The binder covers a patch of NirD, the small subunit of nitrite reductase from an unclassified Neptuniibacter, where strands and loops mix greasy side chains with positive charges and exposed backbone. Nothing here has been assayed: the structures and all effects on binding are a model's predictions.

Target sequence: MTTIDSNAEWIDLCSKNDLIPHSGVAAMHEGQQIALFYIPEYENEIFAVGNNDPFSGSNVLSRGLIGDLQGEPMVASPLYKQHFSLSSGACIEEPDVSVPVWPARFVDDQVQIML

Starting design, an 85-residue minibinder with three helices: GTIIYEIEYLNLLKKFEKMMKKKIKAYKLYYELKEKGLITKELKKEEKKIYKKYLKDIDITLEEEIKYWESNIKLFKKYLKENEQ

Predicted complex (target, then binder):
């Protein structure tokens, strides 16, 4: 679909103080459950992906274990341990499976996400 | 005052550290099961039951999350032990 469907804009999602380095938190925005990961070692530092694990159907990805594969940030789902890129959303174990990803950034101690 | 506040903050950090240690151990045990080919449909069903008991809501306490990871550790150790020779 190539319509002008988005007034895609940065929204304030939460405070930087709500985040824990090297860990995930879950946030809710207009029915969308978002997993936020704060990893200060990466240039972008913060990553936003869908919280739903497509293999279990459960909203758990924020509780996953963060890892790095050759410079790419990853999360392993807490239930069945499939790995999802925090940059692309692609699953390593099943390349045709992915989770949504959104741009995220810090502005004035706010976490912003582009939906 | 300030001293009391810092003690409460340090106790929270210790609890978070405990949660992370349990989480890492649960992942290591799961990967051992996977390497041995022991990830069964029954184990997956039991994992989901533990999730539904402890991790179903977005807002859980660190203590509840610790119990979740401890329950996973017990489950994974059970399957490893039952399949040892």
């Amino acid at each position: 679909m190539t319509t002008i469907d988005s007034n895609a804009e940065w929204i304030d999602l939460c405070s930087k103080n709500d985040l824990i380095p090297h860990s995930g938190v879950a946030a809710m925005h207009e029915g969308q459950q978002i997993a936020l990961f704060y990893i200060p070692e990466y240039e972008n530092e913060i990553f936003a992906v869908g919280n739903n694990d497509p293999f279990s159907g459960s909203n758990v990805l924020s509780r996953g274990l963060i890892g790095d594969l050759q410079g790419e940030p990853m999360v392993a789902s807490p239930l069945y341990k499939q790995h999802f890129s925090l940059s692309s959303g692609a699953c390593i174990e099943e390349p045709d499976v992915s989770v949504p990803v959104w741009p995220a950034r810090f502005v004035d101690d706010q976490v912003q996400i582009m939906l | 005052g300030t001293i009391i506040y810092e003690i409460e903050y340090l106790n929270l950090l210790k609890k978070f550290e405990k949660m992370m240690k349990k989480k890492i151990k649960a992942y290591k045990l799961y990967y051992e099961l996977k390497e041995k080919g022991l990830i069964t449909k029954e184990l997956k069903k039991e994992e989901k039951k533990i999730y539904k008991k402890y991790l179903k809501d977005i807002d859980i306490t660190l203590e509840e999350e610790i119990k979740y990871w401890e329950s996973n550790i017990k489950l994974f150790k059970k399957y490893l032990k039952e399949n040892e020779q």

Each trial mutates the best design so far, called the parent.

What happens when E47→K reverses a charge in the binder's second helix? Predicted binding is much weaker. E47 rests against target L79 and forms a salt bridge with target K81, and the model cannot place the variant reliably. Lysine probably turns that attraction into repulsion.

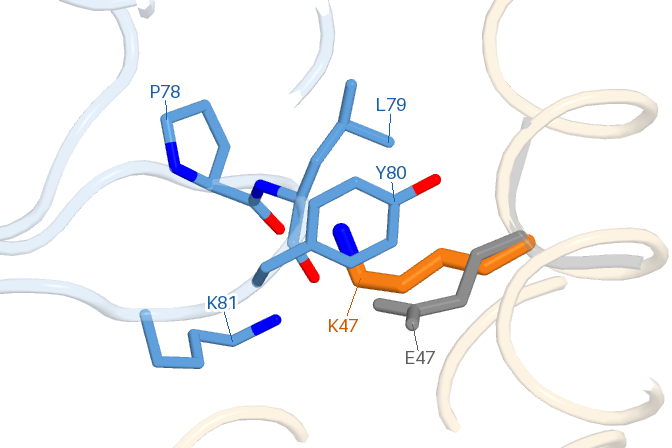
E47→K on the parent's pose near target L79 and K81, with the old side chain gray, the new one orange and target residues blue. Each close-up shows one of several predicted models, with close polar atoms joined by dashes; the description keeps to bonds found in a majority of the models.

How does Y27→W fare in the first helix? It is predicted to impair binding. Y27 hydrogen-bonds to the backbone of target L65, A76 and S77 while nestling against L65, A76 and K81. Tryptophan is aromatic but bulkier and lacks the hydroxyl, which may be why its complex is uncertain.

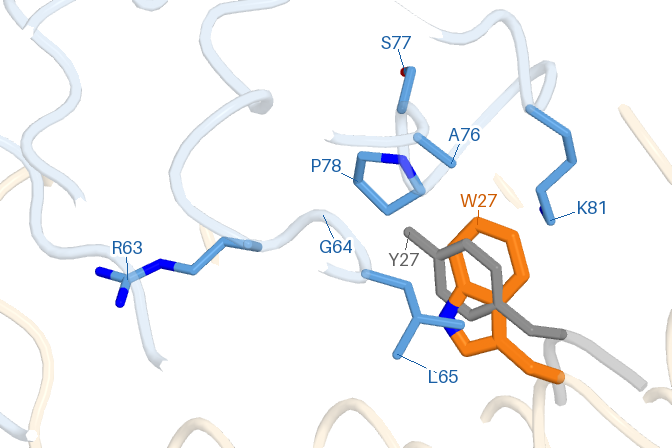
Y27→W near target L65, A76, S77 and K81.

What about the polar alternative Y27→Q? The design is far less likely to bind, by the model, and has no dependable pose. Glutamine can form hydrogen bonds, but presumably lacks the reach and flat surface of tyrosine.

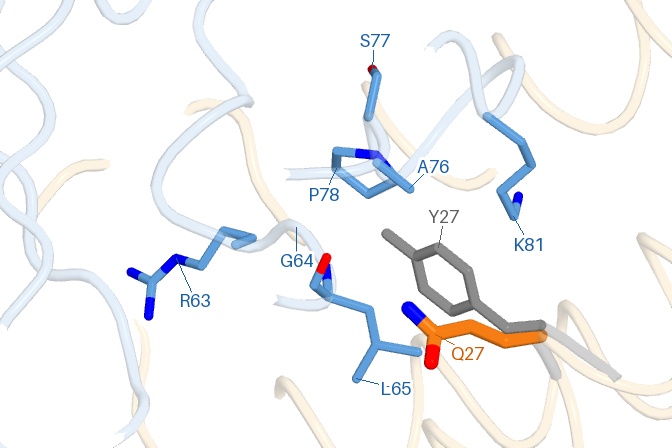
Y27→Q on the parent's pose, beside target L65, A76 and S77.

What comes of Y27→A/Y30→W/I60→Q? Predicted binding is weaker. Besides removing Y27's ring, this changes Y30, which leans on target K81, and the loop residue I60, which lies against target R63. The new contacts are uncertain, and the mutations cannot be judged separately.

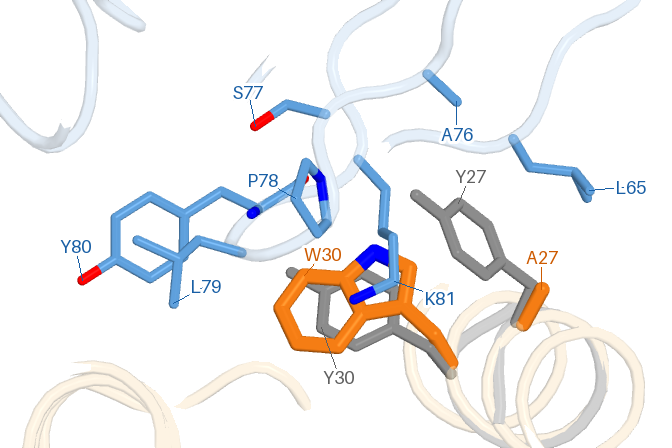
Y27→A and Y30→W on the parent's pose, near target L65, A76 and K81.

And F16→K/Y27→I/I60→S? The set is predicted to impair binding severely, leaving no trustworthy pose. F16's hydrophobic contact with target I20 is handed to a charged residue, and serine offers R63 less surface than I60 does. Losing Y27's ring and hydroxyl is a plausible cause, though not isolated here.

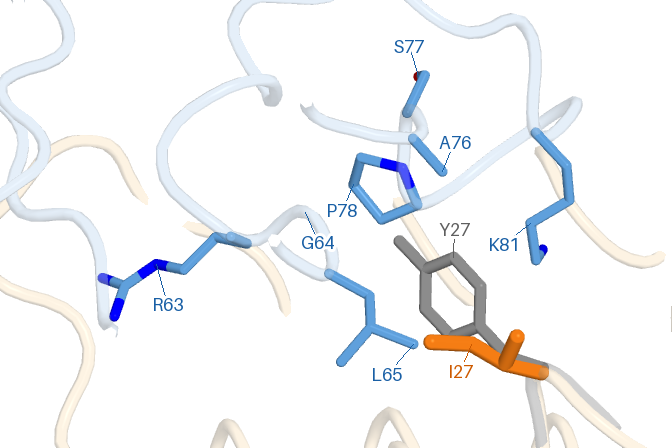
Y27→I on the parent's pose, among target L65, A76, S77 and K81.

What does Y27→L do alone? Predicted binding is much weaker. Leucine is greasy but cannot hydrogen-bond through its side chain, and the model finds no convincing complex. Together with tryptophan and glutamine, this suggests the site needs both tyrosine's shape and its polar tip.

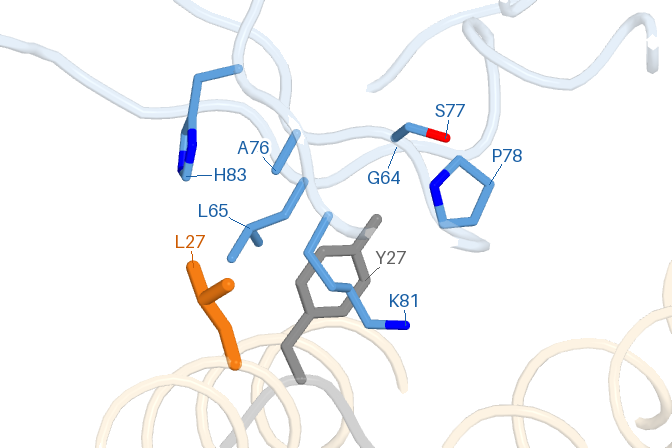
Y27→L near target L65, A76, S77 and K81.

How does the second helix take K44→R/E47→A/K48→I? The variant is less likely to bind, by the model. In the parent, K44 lies along target Y80 and K48 only grazes S56, S58, L79 and Y80. The variant's placement is unclear, but alanine cannot keep E47's salt bridge to K81, which may contribute.

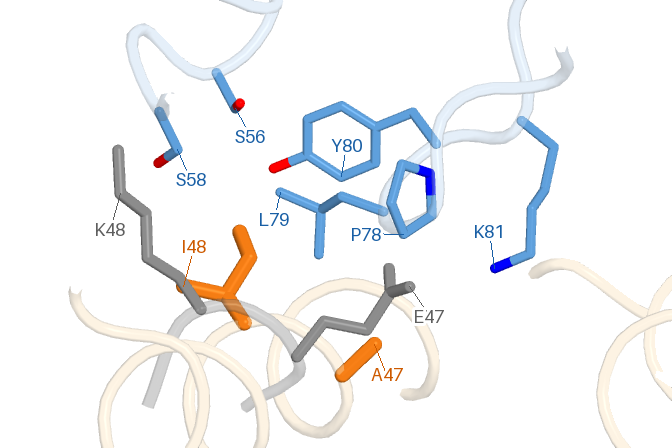
E47→A and K48→I near target S56, S58, L79, Y80 and K81.

What is the effect of K48→L/Y51→L/N83→D? Predicted binding is far weaker, with the pose unresolved. Binder N83 has no stable target contact and K48 very little, whereas Y51 sits against target S58 and V60. That makes the loss of its ring the leading suspect.

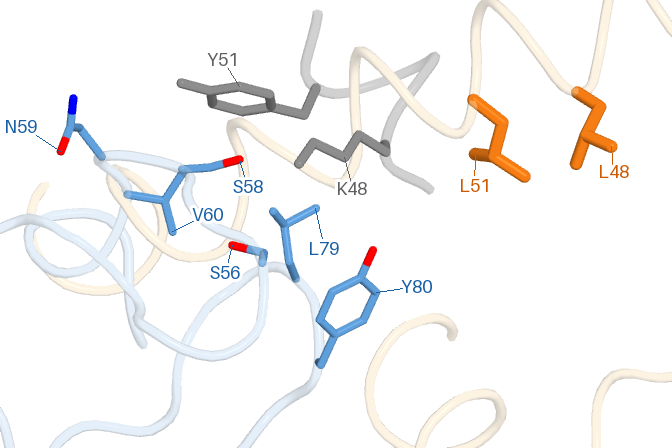
Y51→L and K48→L on the parent's pose, near target S58, V60 and L79.

What about I3→E, at the start of the first helix? It is predicted to improve binding, and the variant becomes the parent. Neither residue makes a lasting contact with the target, so the interface does not explain the gain. Glutamate often stabilizes a helix's N-terminal end, which is one possibility.

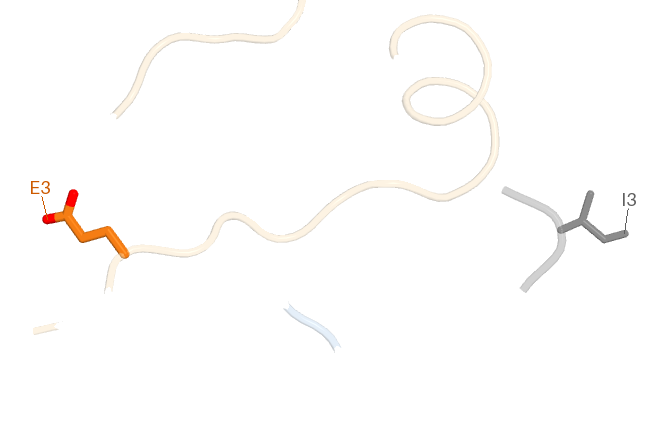
I3→E, with the old binder laid onto the new pose and no target residue close enough to draw.

How does K48→Y play out? Predicted binding is stronger, and this mutation is also kept. In the current parent, K48 hydrogen-bonds to the backbone of target S56. Tyrosine gives that up and only brushes S56, S58, L79 and Y80, but binder E47 gains a hydrogen bond to Y80's backbone. The benefit may be indirect, through how the helix sits.

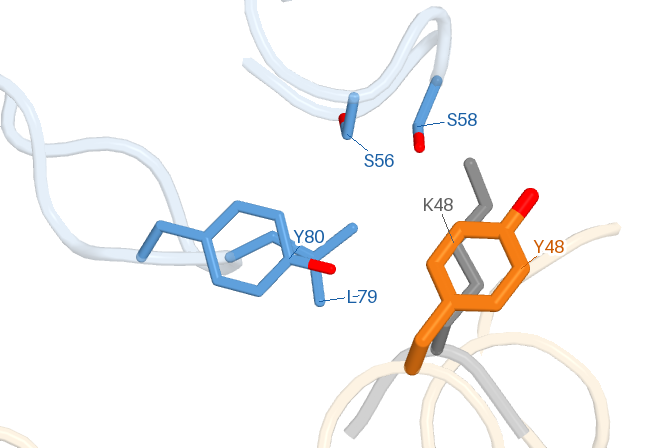
K48→Y beside target S56, S58, L79 and Y80.

What does Y51→L do by itself? The design is much less likely to bind, by the model. Y51 now lies against target S58, V60 and L79, while the leucine variant cannot be placed with confidence. A shorter aliphatic side chain probably cannot span this partly polar patch.

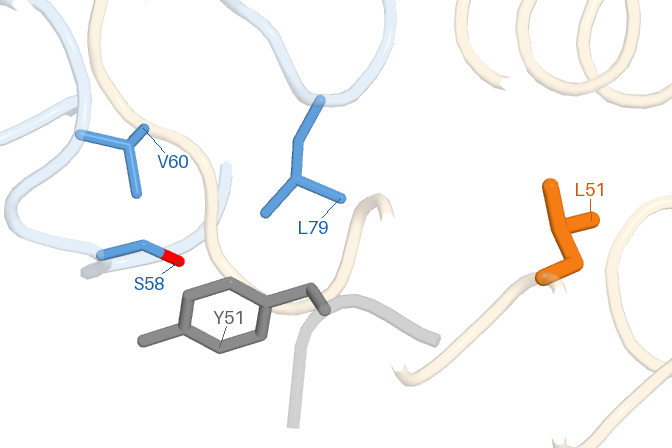
Y51→L on the parent's pose, near target S58, V60 and L79.

Where does Y9→R/I58→V/N72→L lead? It is predicted to impair binding. In the binder's loop, I58 fits against target A26 and Q33 and hydrogen-bonds through its backbone to R63; V58 keeps no steady contact here. Position 9 stays off the interface, and L72 just skims target P78 and K81.

Elsewhere, Y48 settles against target L79, but Y30's packing and E47's hydrogen bond with target Y80 are lost. The losses seem to outweigh the gain, though no single mutation can be blamed.

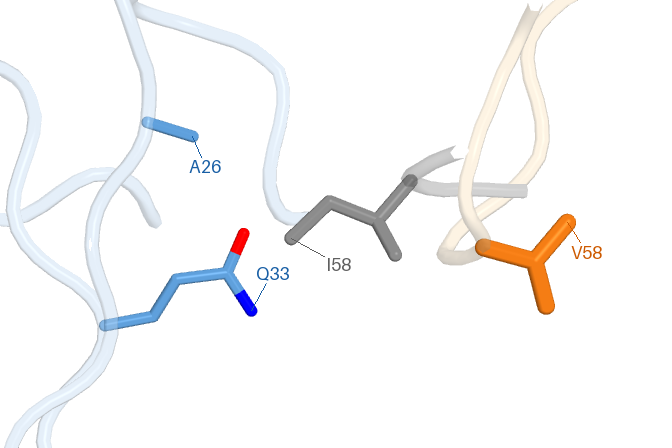
I58→V near target A26 and Q33.

What follows from the aromatic swaps Y31→F/Y51→W/I58→F? Predicted binding is far weaker, and the complex is uncertain. Y31 touches and hydrogen-bonds to target H83, a bond phenylalanine's side chain cannot make. The other mutations add bulk, at V60 and L79 for position 51 and at A26 and Q33 for position 58. Any of these could be responsible.

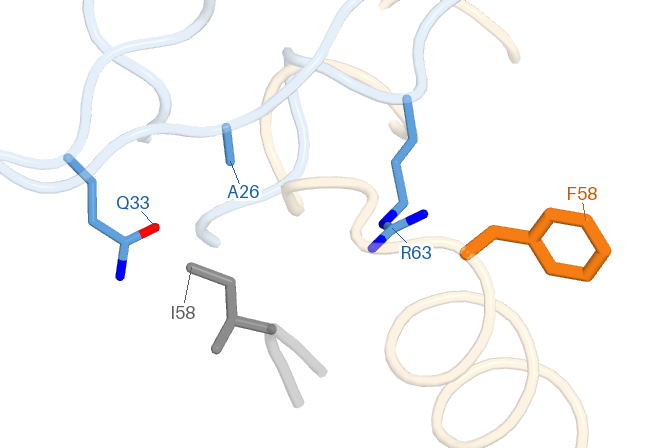
I58→F on the parent's pose, near target A26, Q33 and R63.

How about Y51→G? It is predicted to impair binding greatly, with no reliable pose. Glycine leaves nothing to cover target S58, V60 and L79, and may loosen the helix too. As with leucine, the missing ring is a likely cause.

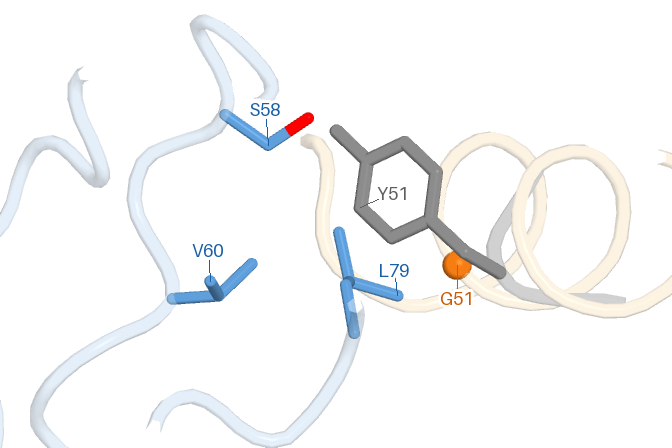
Y51→G near target S58, V60 and L79.

What happens with F16→Y/Y27→K/E65→D? The variant is far less likely to bind, by the model, which cannot settle its position. The set adds a hydroxyl by target I20, replaces Y27 with a positive charge near target K81, and shortens the acid that pairs with target R63. The Y27 loss fits earlier trials, but all may contribute.

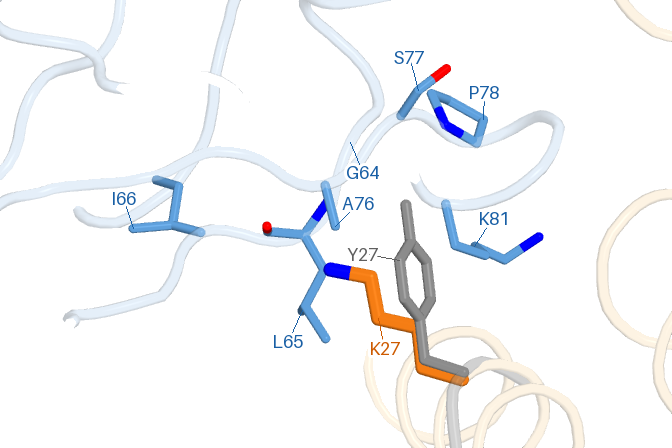
Y27→K on the parent's pose, near target L65, A76, S77 and K81.

And E47→P? Predicted binding is much weaker, again without a credible pose. In this parent E47 touches target L79 and Y80, hydrogen-bonds to Y80's backbone and pairs with K81. Proline, like lysine, presumably suffers from losing the acid, and it may also kink the helix.

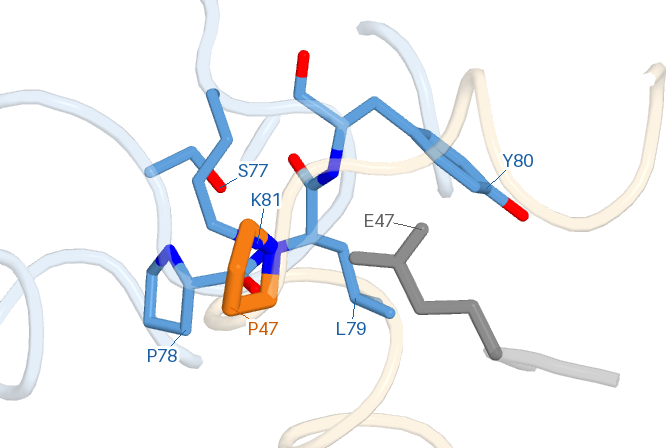
E47→P on the parent's pose, beside target L79, Y80 and K81.

How does Y9→R/I58→V/I60→A fare? It is predicted to improve binding, and all three mutations are kept. R9 remains away from the target. V58 touches target Q33 and N59 instead of A26 and Q33, retaining the backbone hydrogen bond to R63. Position 60 trades packing against R63 for a backbone hydrogen bond to it.

Binder E65 now also lies against R63, and Y48 against L79. In exchange, K23 loses its hydrogen bond to target G64, and Y30's packing and E47's hydrogen bond with Y80 go. Y9→R/I58→V gave weaker predicted binding when joined by N72→L, so context matters. Alanine may let the loop sit closer to R63, though it is never tried alone.

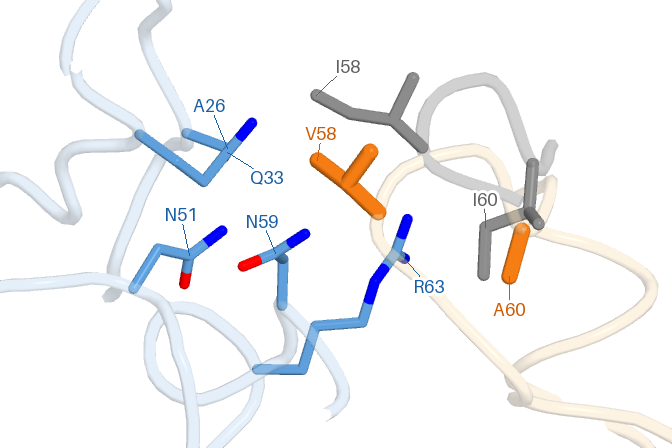
I58→V and I60→A near target A26, Q33, N59 and R63.

This is the best design overall. It carries I3→E/Y9→R/K48→Y/I58→V/I60→A, its interface is modelled with confidence, and its predicted binding is far stronger than the starting design's.

Final sequence: GTEIYEIERLNLLKKFEKMMKKKIKAYKLYYELKEKGLITKELKKEEYKIYKKYLKDVDATLEEEIKYWESNIKLFKKYLKENEQ

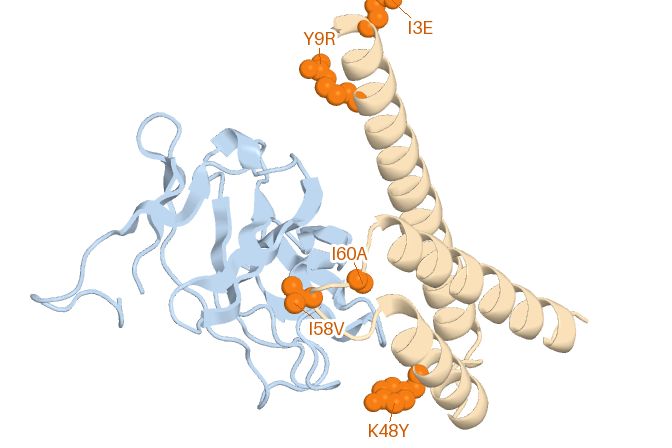
The final complex, with the target pale blue, the binder pale orange and side chains that differ from the start as orange spheres.

For this target, the predictions favor a binder built around Y27, E47 and Y51. Position 27 wants tyrosine, with its ring against target L65, A76 and K81 and its hydroxyl toward the backbone. Position 47 wants an acid facing target K81. Position 51 also favors tyrosine, which in the final model covers target V60 and L79 and hydrogen-bonds to S56 and S58.

Around them, the modelled interface holds target R63 with binder E65 and the backbone of small loop residues at 58 and 60, and tyrosine is preferred to lysine at 48. Binder F16 at target I20, Y31 at H83, and Y68 and W69 at P78 add support, though none is tested alone. The predictions argue against replacing Y27, even with another aromatic, against shrinking Y51, and against a positive charge or proline at 47.